# Fitting an antibody to the strand face of an IPT/TIG domain

How does an antibody grip a surface built largely of β-strands, where greasy side chains lie among threonine hydroxyls, charged groups and exposed backbone? Covering the nonpolar parts releases water, but burying a polar group without a partner costs energy. That is the problem posed by this site on an IPT/TIG domain-containing protein from an unclassified Streptomyces.

Target sequence: MPASHPAGDARDTPCSHGTRTTHGPTHHYTYLAVPAVSSLNPSSGPALGGTAVTLTGSGLTYADEVRFGSVPVPFTAVSDTQIIAVAPAGVPGTVTVVVRTPAGTASGIPYQYVT

Starting antibody Fv: VH: EVQLQQPGPVLVKPGASVRMSCKASGYTFTNSVMNWVKQSHGKSLEWIGIILPFDDVTKYNQKFKGKATLTVDTSSSTAYMELNSLTSEDSAVYYCTRYFYSYRRGRIYEYWGQGTSVTVSS VL: DVVLTQTPLSLPVNIGDQASISCKSTKSLLKFGGATQLDWYLQKPGQSPQLLIYLVSKRASGVPDRFSGSGSGTDFTLKISRVEAEDLGVYYCFQEGNPSTFGSGTKLEIK

Backbone model:
Amino acid sequence: MPASHPAGDARDTPCSHGTRTTHGPTHHYTYLAVPAVSSLNPSSGPALGGTAVTLTGSGLTYADEVRFGSVPVPFTAVSDTQIIAVAPAGVPGTVTVVVRTPAGTASGIPYQYVT
Amino acid sequence: EVQLQQPGPVLVKPGASVRMSCKASGYTFTNSVMNWVKQSHGKSLEWIGIILPFDDVTKYNQKFKGKATLTVDTSSSTAYMELNSLTSEDSAVYYCTRYFYSYRRGRIYEYWGQGTSVTVSS
Amino acid sequence: DVVLTQTPLSLPVNIGDQASISCKSTKSLLKFGGATQLDWYLQKPGQSPQLLIYLVSKRASGVPDRFSGSGSGTDFTLKISRVEAEDLGVYYCFQEGNPSTFGSGTKLEIK
């Protein structure tokens, strides 16, 4: 009989309803919503970096990483729907902004570096 | 040169409100988060909240929700904090501060106003 | 709220001594793939605080290399390799969170 929960043996499909957490043997599980980002404001800025950007979405309360392309940046979670992050230096062109929480990763939102 | 200018000391009565300014110059006001910090006499610093002037997004320390209101006027490059329903526990120095990233040099600058001293006295 | 406890509360030194200041948090500040957002400030007498160290170990602009920061998780340290008169004042650690919080403070003073 295959175990439904072994590390390295299970083919896990990401849960679309969030990640469960356990609080000792007698407590309820806490569900975390899968993160999503729907917009950036502004969606562009100088290649030198330093622009503060509002990320709007859902499931953002427990964000533990924000990246512009491959570069992690300083950020603060304002609410479950908003993060303020500071764009790093980059090269002119477009990068993908990524937010990670314990429940998963939100990506696919472009940010444009301009000269 | 970056400057954050704050008004000098104010004396206010209990129960009143006070609105203090933080006038920014030497950078693009709308691109940087403005923070506000409280320092009571002989005590550590307390973070009040932030505002992003670009879109007015705010985040407050829960302790200061209902007490402090952060706003900006982008036409004058000025951030404001209003404190309502003042008590003696609101007597403190209040700083505005701005983070500045210089990725060209790989370092952060952080600029602070000189602080506004608020004294609440009957 | 994350509480940052600094030790010692007062640190008397002679000019030229090495100084070491501890900051301990009630919650791990580790990030998966991201940088830990822990900073150090100096407030000299009669002045606004000034940033010394950000992201645990990075010196802010204009900060001499005699200042260094280190640590991870819950335990962080600021070191001054050779104390100068201009280093005297109160040192605070700071963490980004909900809410962001400052440490209790460490006063660096001459013996």

Binder residues are marked HC (heavy chain) or LC (light chain), and unmarked residues belong to the target. Numbering runs sequentially along each chain and follows no antibody scheme. Every structure and binding change here is computed, and none is confirmed by measurement. Each variant is made from, and compared with, the best design so far, called the incumbent.

## 1. HC L52I

Here HC L52I is examined, and predicted binding is greatly diminished. HC Leu52, in CDR-H2, rests against the target's Ile84, whereas the variant cannot be placed reliably on the target. Isoleucine is just as greasy but branches nearer the backbone, so shape probably matters here. The leucine stays.

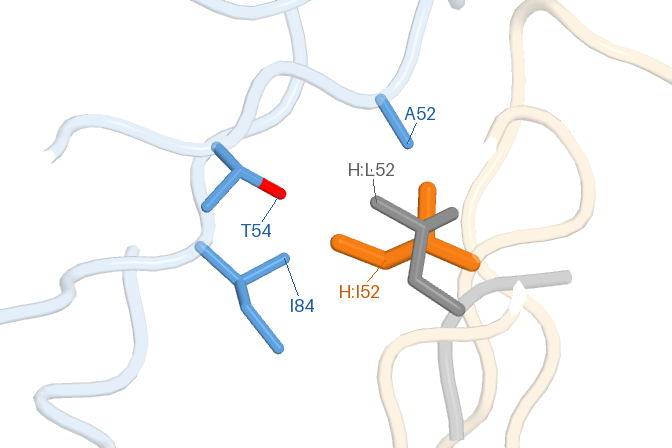
HC L52I with target Ala52, Thr54 and Ile84, showing the old side chain in gray, the new one in orange and target residues in blue. The close-ups each come from a single predicted structure, whose polar contacts are dashed; the text follows the consensus of the predictions, so the two can differ.

## 2. HC D55G

Binding-wise, the HC D55G variant is predicted to be severely impaired. HC Asp55 hydrogen-bonds to the target's Thr54, and with glycine no dependable complex emerges. The swap removes the bonding side chain and may also loosen CDR-H2, so either effect could be responsible. The aspartate is kept.

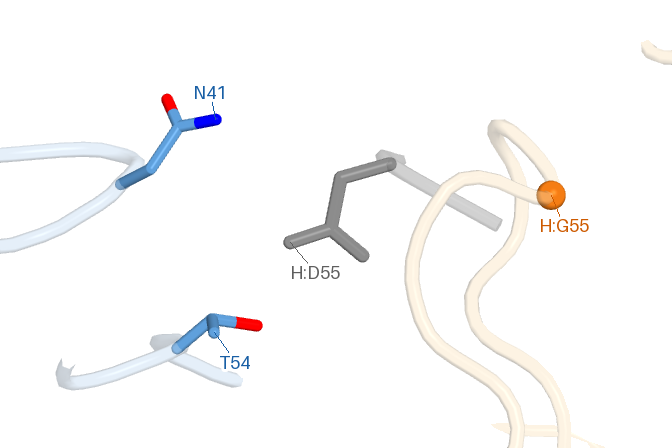
HC D55G laid onto the earlier pose, with target Asn41 and Thr54.

## 3. HC Y101N

For HC Y101N, computed binding is far lower. HC Tyr101, in CDR-H3, lies against the target's Gly50, while the variant's binding mode is uncertain. Glycine leaves backbone open to a broad ring, and asparagine is probably too small to cover it. The incumbent stands.

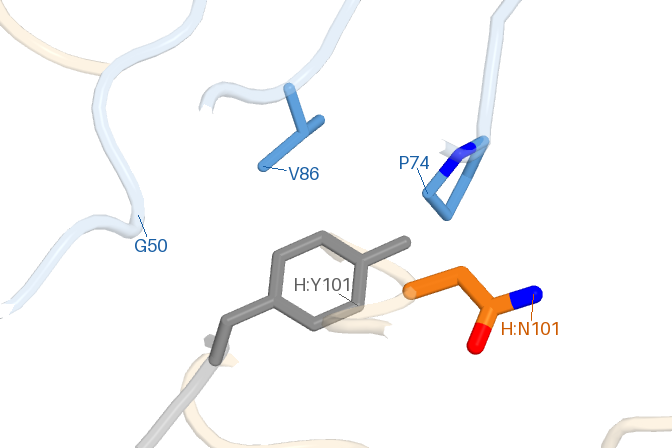
HC Y101N laid onto the earlier pose, with target Gly50, Pro74 and Val86.

## 4. LC G97T

The next swap is LC G97T, which diminishes predicted binding. Neither residue at this CDR-L3 position touches the target consistently, yet the binder moves, perhaps because threonine restricts the loop's backbone. HC Lys59 loses its hydrogen bond to Thr76, HC Tyr101 leaves Gly50, and HC Tyr103 leaves Gly49. New HC contacts with the target's Met1, Pro2 and Ala3 apparently do not compensate, and the glycine stays.

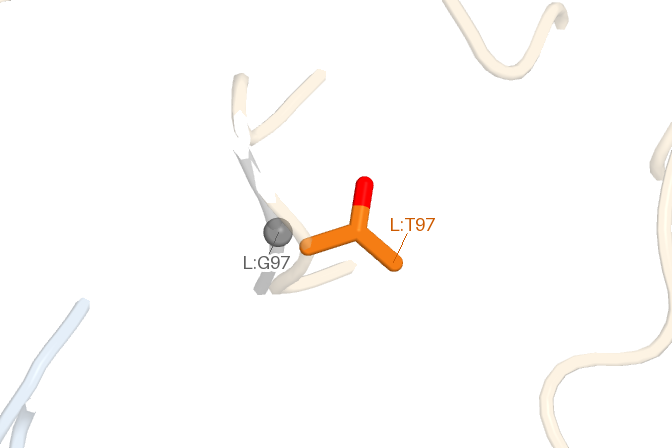
LC G97T with the old binder laid onto the new pose and no target residue near enough to draw.

## 5. HC V33T

In modelled binding, the HC V33T variant is badly impaired. HC Val33, in CDR-H1, only grazes the target's Ala52 and Ile84, but the variant yields no trustworthy arrangement. Threonine keeps the shape while trading a methyl for a hydroxyl, which may be costly beside nonpolar groups. The swap is dropped.

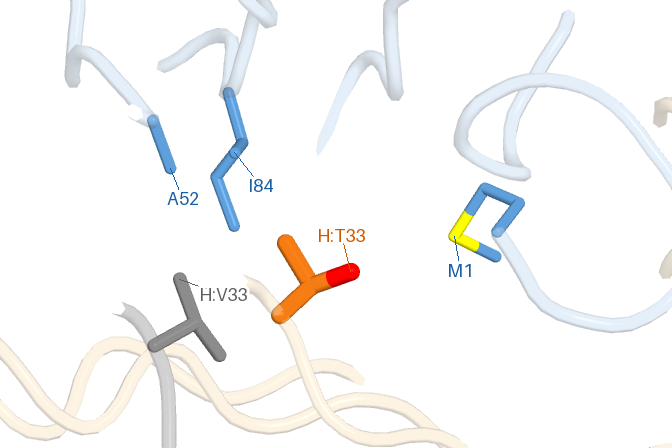
HC V33T with target Met1, Ala52 and Ile84.

## 6. LC E96Y

For LC E96Y, predicted binding is much lower. LC Glu96, in CDR-L3, both touches and hydrogen-bonds to the target's Thr76. With tyrosine, the binder's placement is unresolved. A bulky ring probably cannot reproduce the way a flexible carboxylate side chain meets this threonine. The glutamate remains.

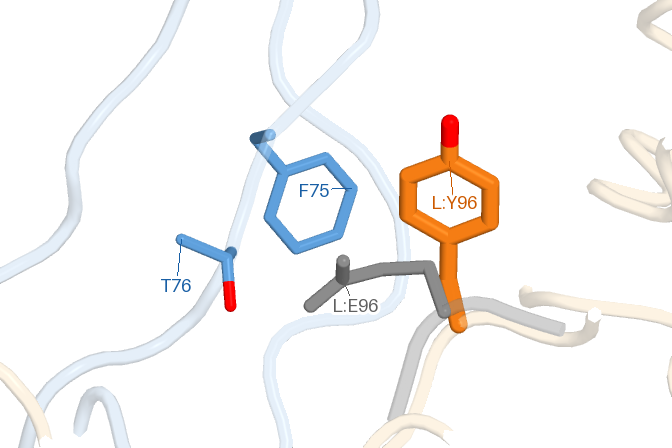
LC E96Y laid onto the earlier pose, with target Phe75 and Thr76.

## 7. LC F32Y

Here LC F32Y is examined, and predicted binding is enhanced. LC Phe32, in CDR-L1, sits against the target's Asp64 and Arg100. Tyrosine keeps those neighbours and also reaches Glu65, although the binder shifts and HC Tyr103 leaves Gly49. A ring with a polar tip plausibly suits this charged patch better than bare hydrocarbon. This variant becomes the incumbent.

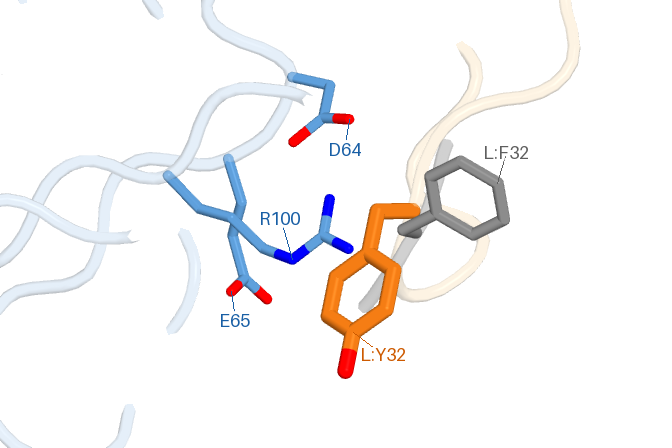
LC F32Y with target Asp64, Glu65 and Arg100.

## 8. HC F54N

Binding-wise, the HC F54N variant is predicted to be improved. HC Phe54, in CDR-H2, leans on the target's Asn41 and Pro42, whereas asparagine hydrogen-bonds to Asn41. Elsewhere, HC Asn31 settles against Thr51 and HC Val33 against Ile84. Offering the target's asparagine a polar partner seems worth more than covering it with a ring. The swap is carried forward.

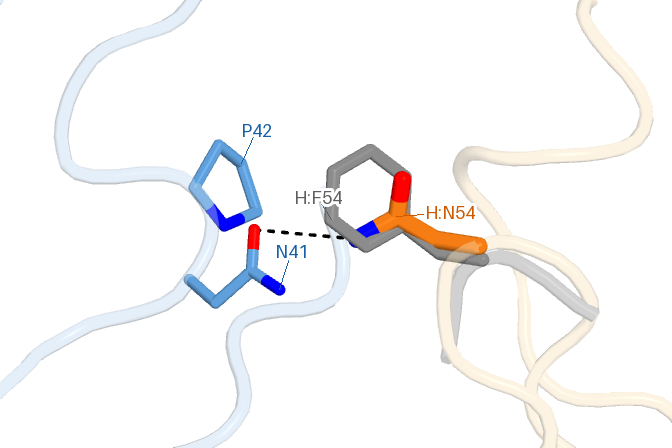
HC F54N with target Asn41 and Pro42.

## 9. HC I50R

For HC I50R, computed binding is far lower. HC Ile50, in CDR-H2, just brushes the target's Thr76 and Ile84, and arginine leaves no convincing model of the complex. Light contact need not mean spare room, and a long, charged side chain is probably hard to bury here. The incumbent holds.

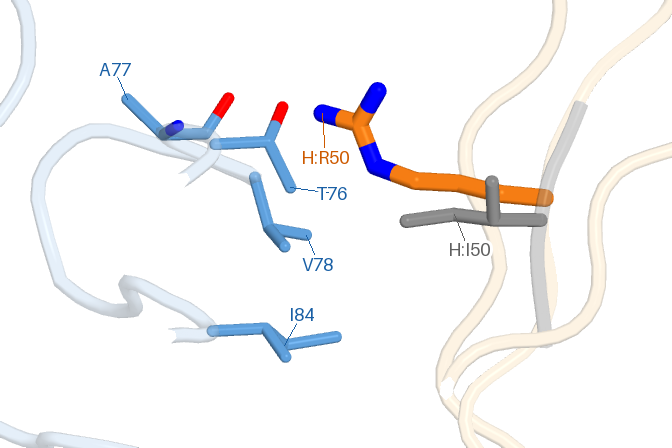
HC I50R laid onto the earlier pose, with target Thr76, Ala77, Val78 and Ile84.

## 10. HC N31Y

This variant carries HC N31Y, which enhances predicted binding. HC Asn31, in CDR-H1, touches the target's Thr51 and shares a backbone-to-backbone hydrogen bond with Ala52. Tyrosine preserves both and extends to Pro42. Aromatic rings often sit well against proline, which may explain the gain, though the binder also moves: LC Gln37 meets Pro74 and HC Val33 eases off Ile84. This is the new incumbent.

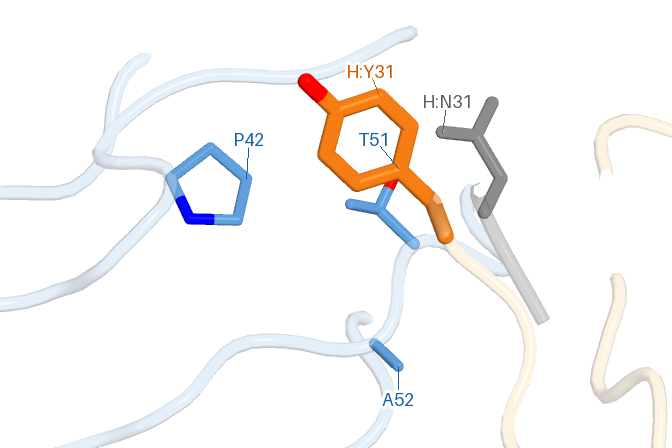
HC N31Y with the old binder laid onto the new pose, beside target Pro42, Thr51 and Ala52.

## 11. LC V56A

In predicted binding, the LC V56A variant is essentially unchanged. Neither side chain at this CDR-L2 position keeps contact with the target. The complex adjusts, bringing HC Tyr99 onto Thr76 and HC Phe100 onto Pro74 and Phe75, but the added contacts give no clear advantage. The valine is retained.

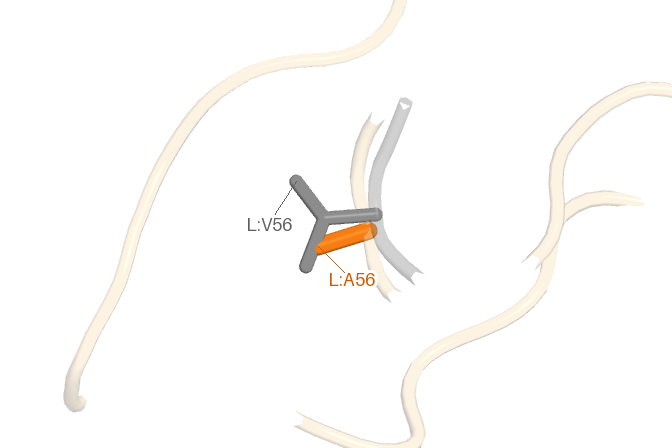
LC V56A, with no target residue near enough to draw.

## 12. LC P99D

For LC P99D, modelled binding is lower. Neither residue engages the target steadily, but proline may help hold CDR-L3 in shape. As the binder moves, LC Tyr32 gains a backbone hydrogen bond with Arg100 but leaves Glu65, HC Lys59 loses its bond to Thr76, and LC Gln37 leaves Pro74. The proline stays.

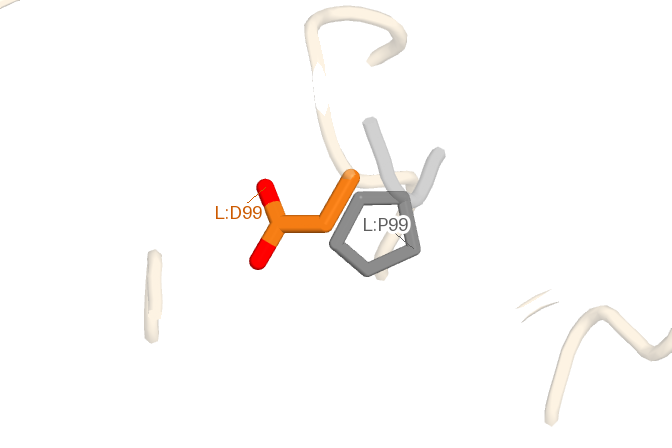
LC P99D, with no target residue near enough to draw.

## 13. HC G106S

Here HC G106S is examined, and predicted binding is diminished. This CDR-H3 position has no lasting target contact before or after. The binder nevertheless shifts, loosening the packing of HC Lys59 against Ala77, LC Tyr32 against Glu65 and LC Gln37 against Pro74. Glycine may permit a loop shape that serine disfavors, and it is kept.

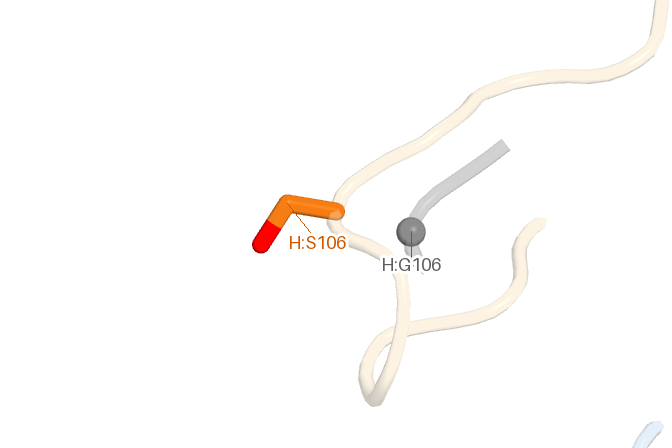
HC G106S with the old binder laid onto the new pose and no target residue near enough to draw.

## 14. LC T36I

Binding-wise, the LC T36I variant is predicted to be impaired. Neither residue at this CDR-L1 position makes a persistent target contact. The binder repositions and LC Tyr32 loses touch with Glu65, but the contacts alone do not clearly explain the decline. The swap is discarded.

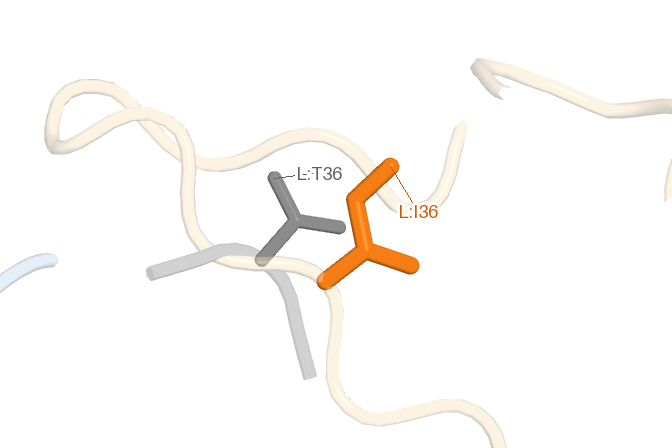
LC T36I, with no target residue near enough to draw.

## 15. HC V33M

For HC V33M, computed binding is far lower. Where HC Val33 skims the target's Ala52 and Ile84, methionine presses against Ile84, while the binder shifts and LC Gln37 loses Pro74. Together with the threonine variant, this suggests a position that needs to be both compact and nonpolar. Valine stays again.

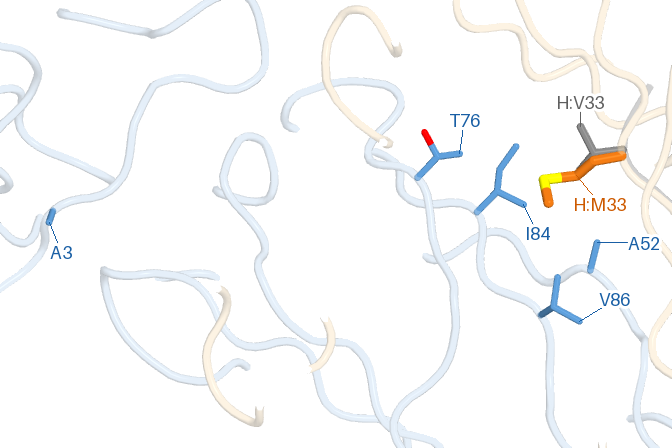
HC V33M with target Ala3, Ala52, Thr76, Ile84 and Val86.

## 16. HC T28D

The swap here is HC T28D, which leaves predicted binding largely unaffected. Neither residue at this CDR-H1 position holds a target contact. In the shifted complex, HC Tyr99 meets Thr76 and HC Phe100 meets Pro74 and Phe75, while HC Lys59 no longer rests against Ala77. These changes may roughly cancel, and the incumbent remains.

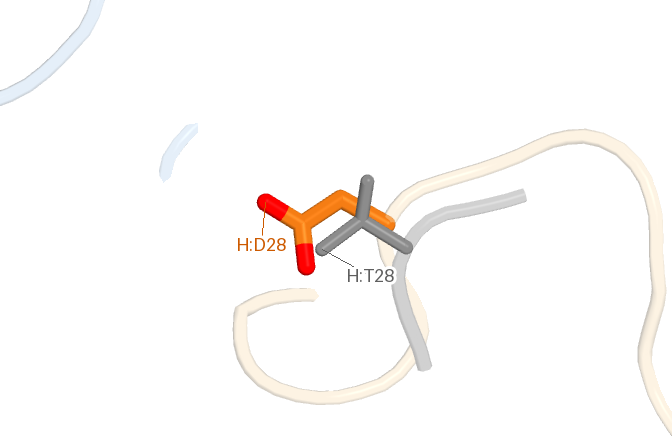
HC T28D, with no target residue near enough to draw.

## 17. LC Y32H

In modelled binding, the LC Y32H variant is about unchanged. In the incumbent, LC Tyr32 lies against the target's Glu65 and Arg100. Histidine gives up Glu65 but stays against Arg100 and hydrogen-bonds to it. Either polar ring therefore seems to suit this patch, and touching Glu65 appears dispensable. Tyrosine is retained.

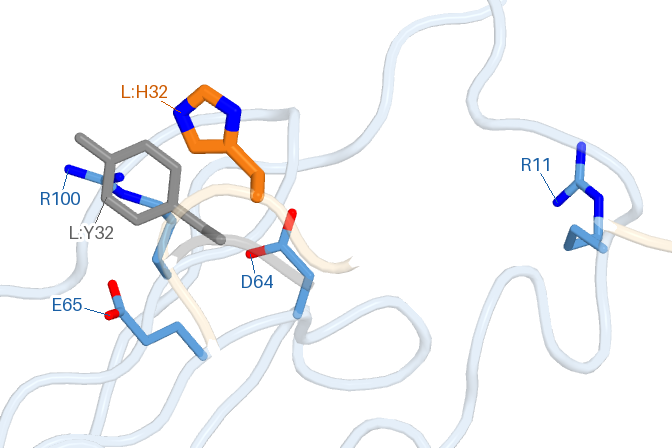
LC Y32H with target Arg11, Asp64, Glu65 and Arg100.

## The resulting design

The best design overall is variant 10, combining LC F32Y, HC F54N and HC N31Y. It is predicted to bind far better than the starting antibody, and its interface is modelled with confidence.

Final sequence: VH: EVQLQQPGPVLVKPGASVRMSCKASGYTFTYSVMNWVKQSHGKSLEWIGIILPNDDVTKYNQKFKGKATLTVDTSSSTAYMELNSLTSEDSAVYYCTRYFYSYRRGRIYEYWGQGTSVTVSS VL: DVVLTQTPLSLPVNIGDQASISCKSTKSLLKYGGATQLDWYLQKPGQSPQLLIYLVSKRASGVPDRFSGSGSGTDFTLKISRVEAEDLGVYYCFQEGNPSTFGSGTKLEIK

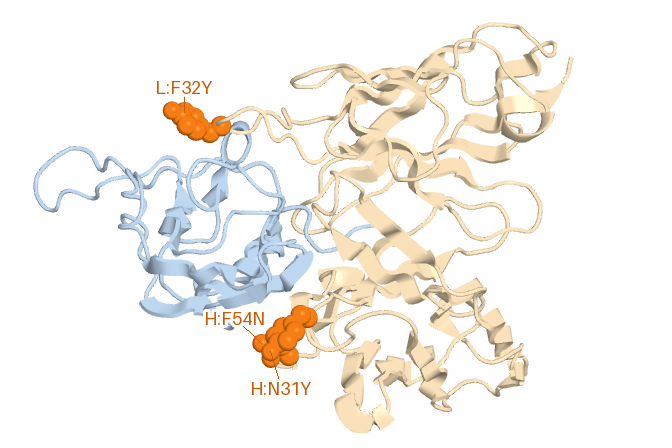
The whole final complex, with the target pale blue, the binder pale orange and side chains that differ from the start as orange spheres.

## What this target wants from a binder

The predictions favor a CDR-H2 that matches the strands' mixed chemistry. Aliphatic HC Leu52 covers Ala52 and Ile84, and HC Val57 covers Val78, Gln82 and Ile84. Polar side chains supply the hydrogen bonds: HC Asn54 to Asn41, HC Asp55 to Thr54, and HC Lys59 to Thr76 and the Ala77 backbone. From the other chain, LC Glu96 also bonds to Thr76, and LC Gln37 to the Phe75 backbone.

Elsewhere, the predictions favor rings. HC Tyr31 lies against Pro42 and Thr51, and HC Tyr101 ends up against Pro74 and Val86. At LC position 32, either tyrosine or histidine serves beside Arg100.

The predictions disfavor altered branching at HC Leu52, shrinking HC Asp55 or HC Tyr101, a bulky ring at LC Glu96, arginine at HC Ile50, and added polarity or length at HC Val33. They also favor keeping LC Thr36, LC Gly97, LC Pro99 and HC Gly106, which make no steady contact themselves but may position the residues that do.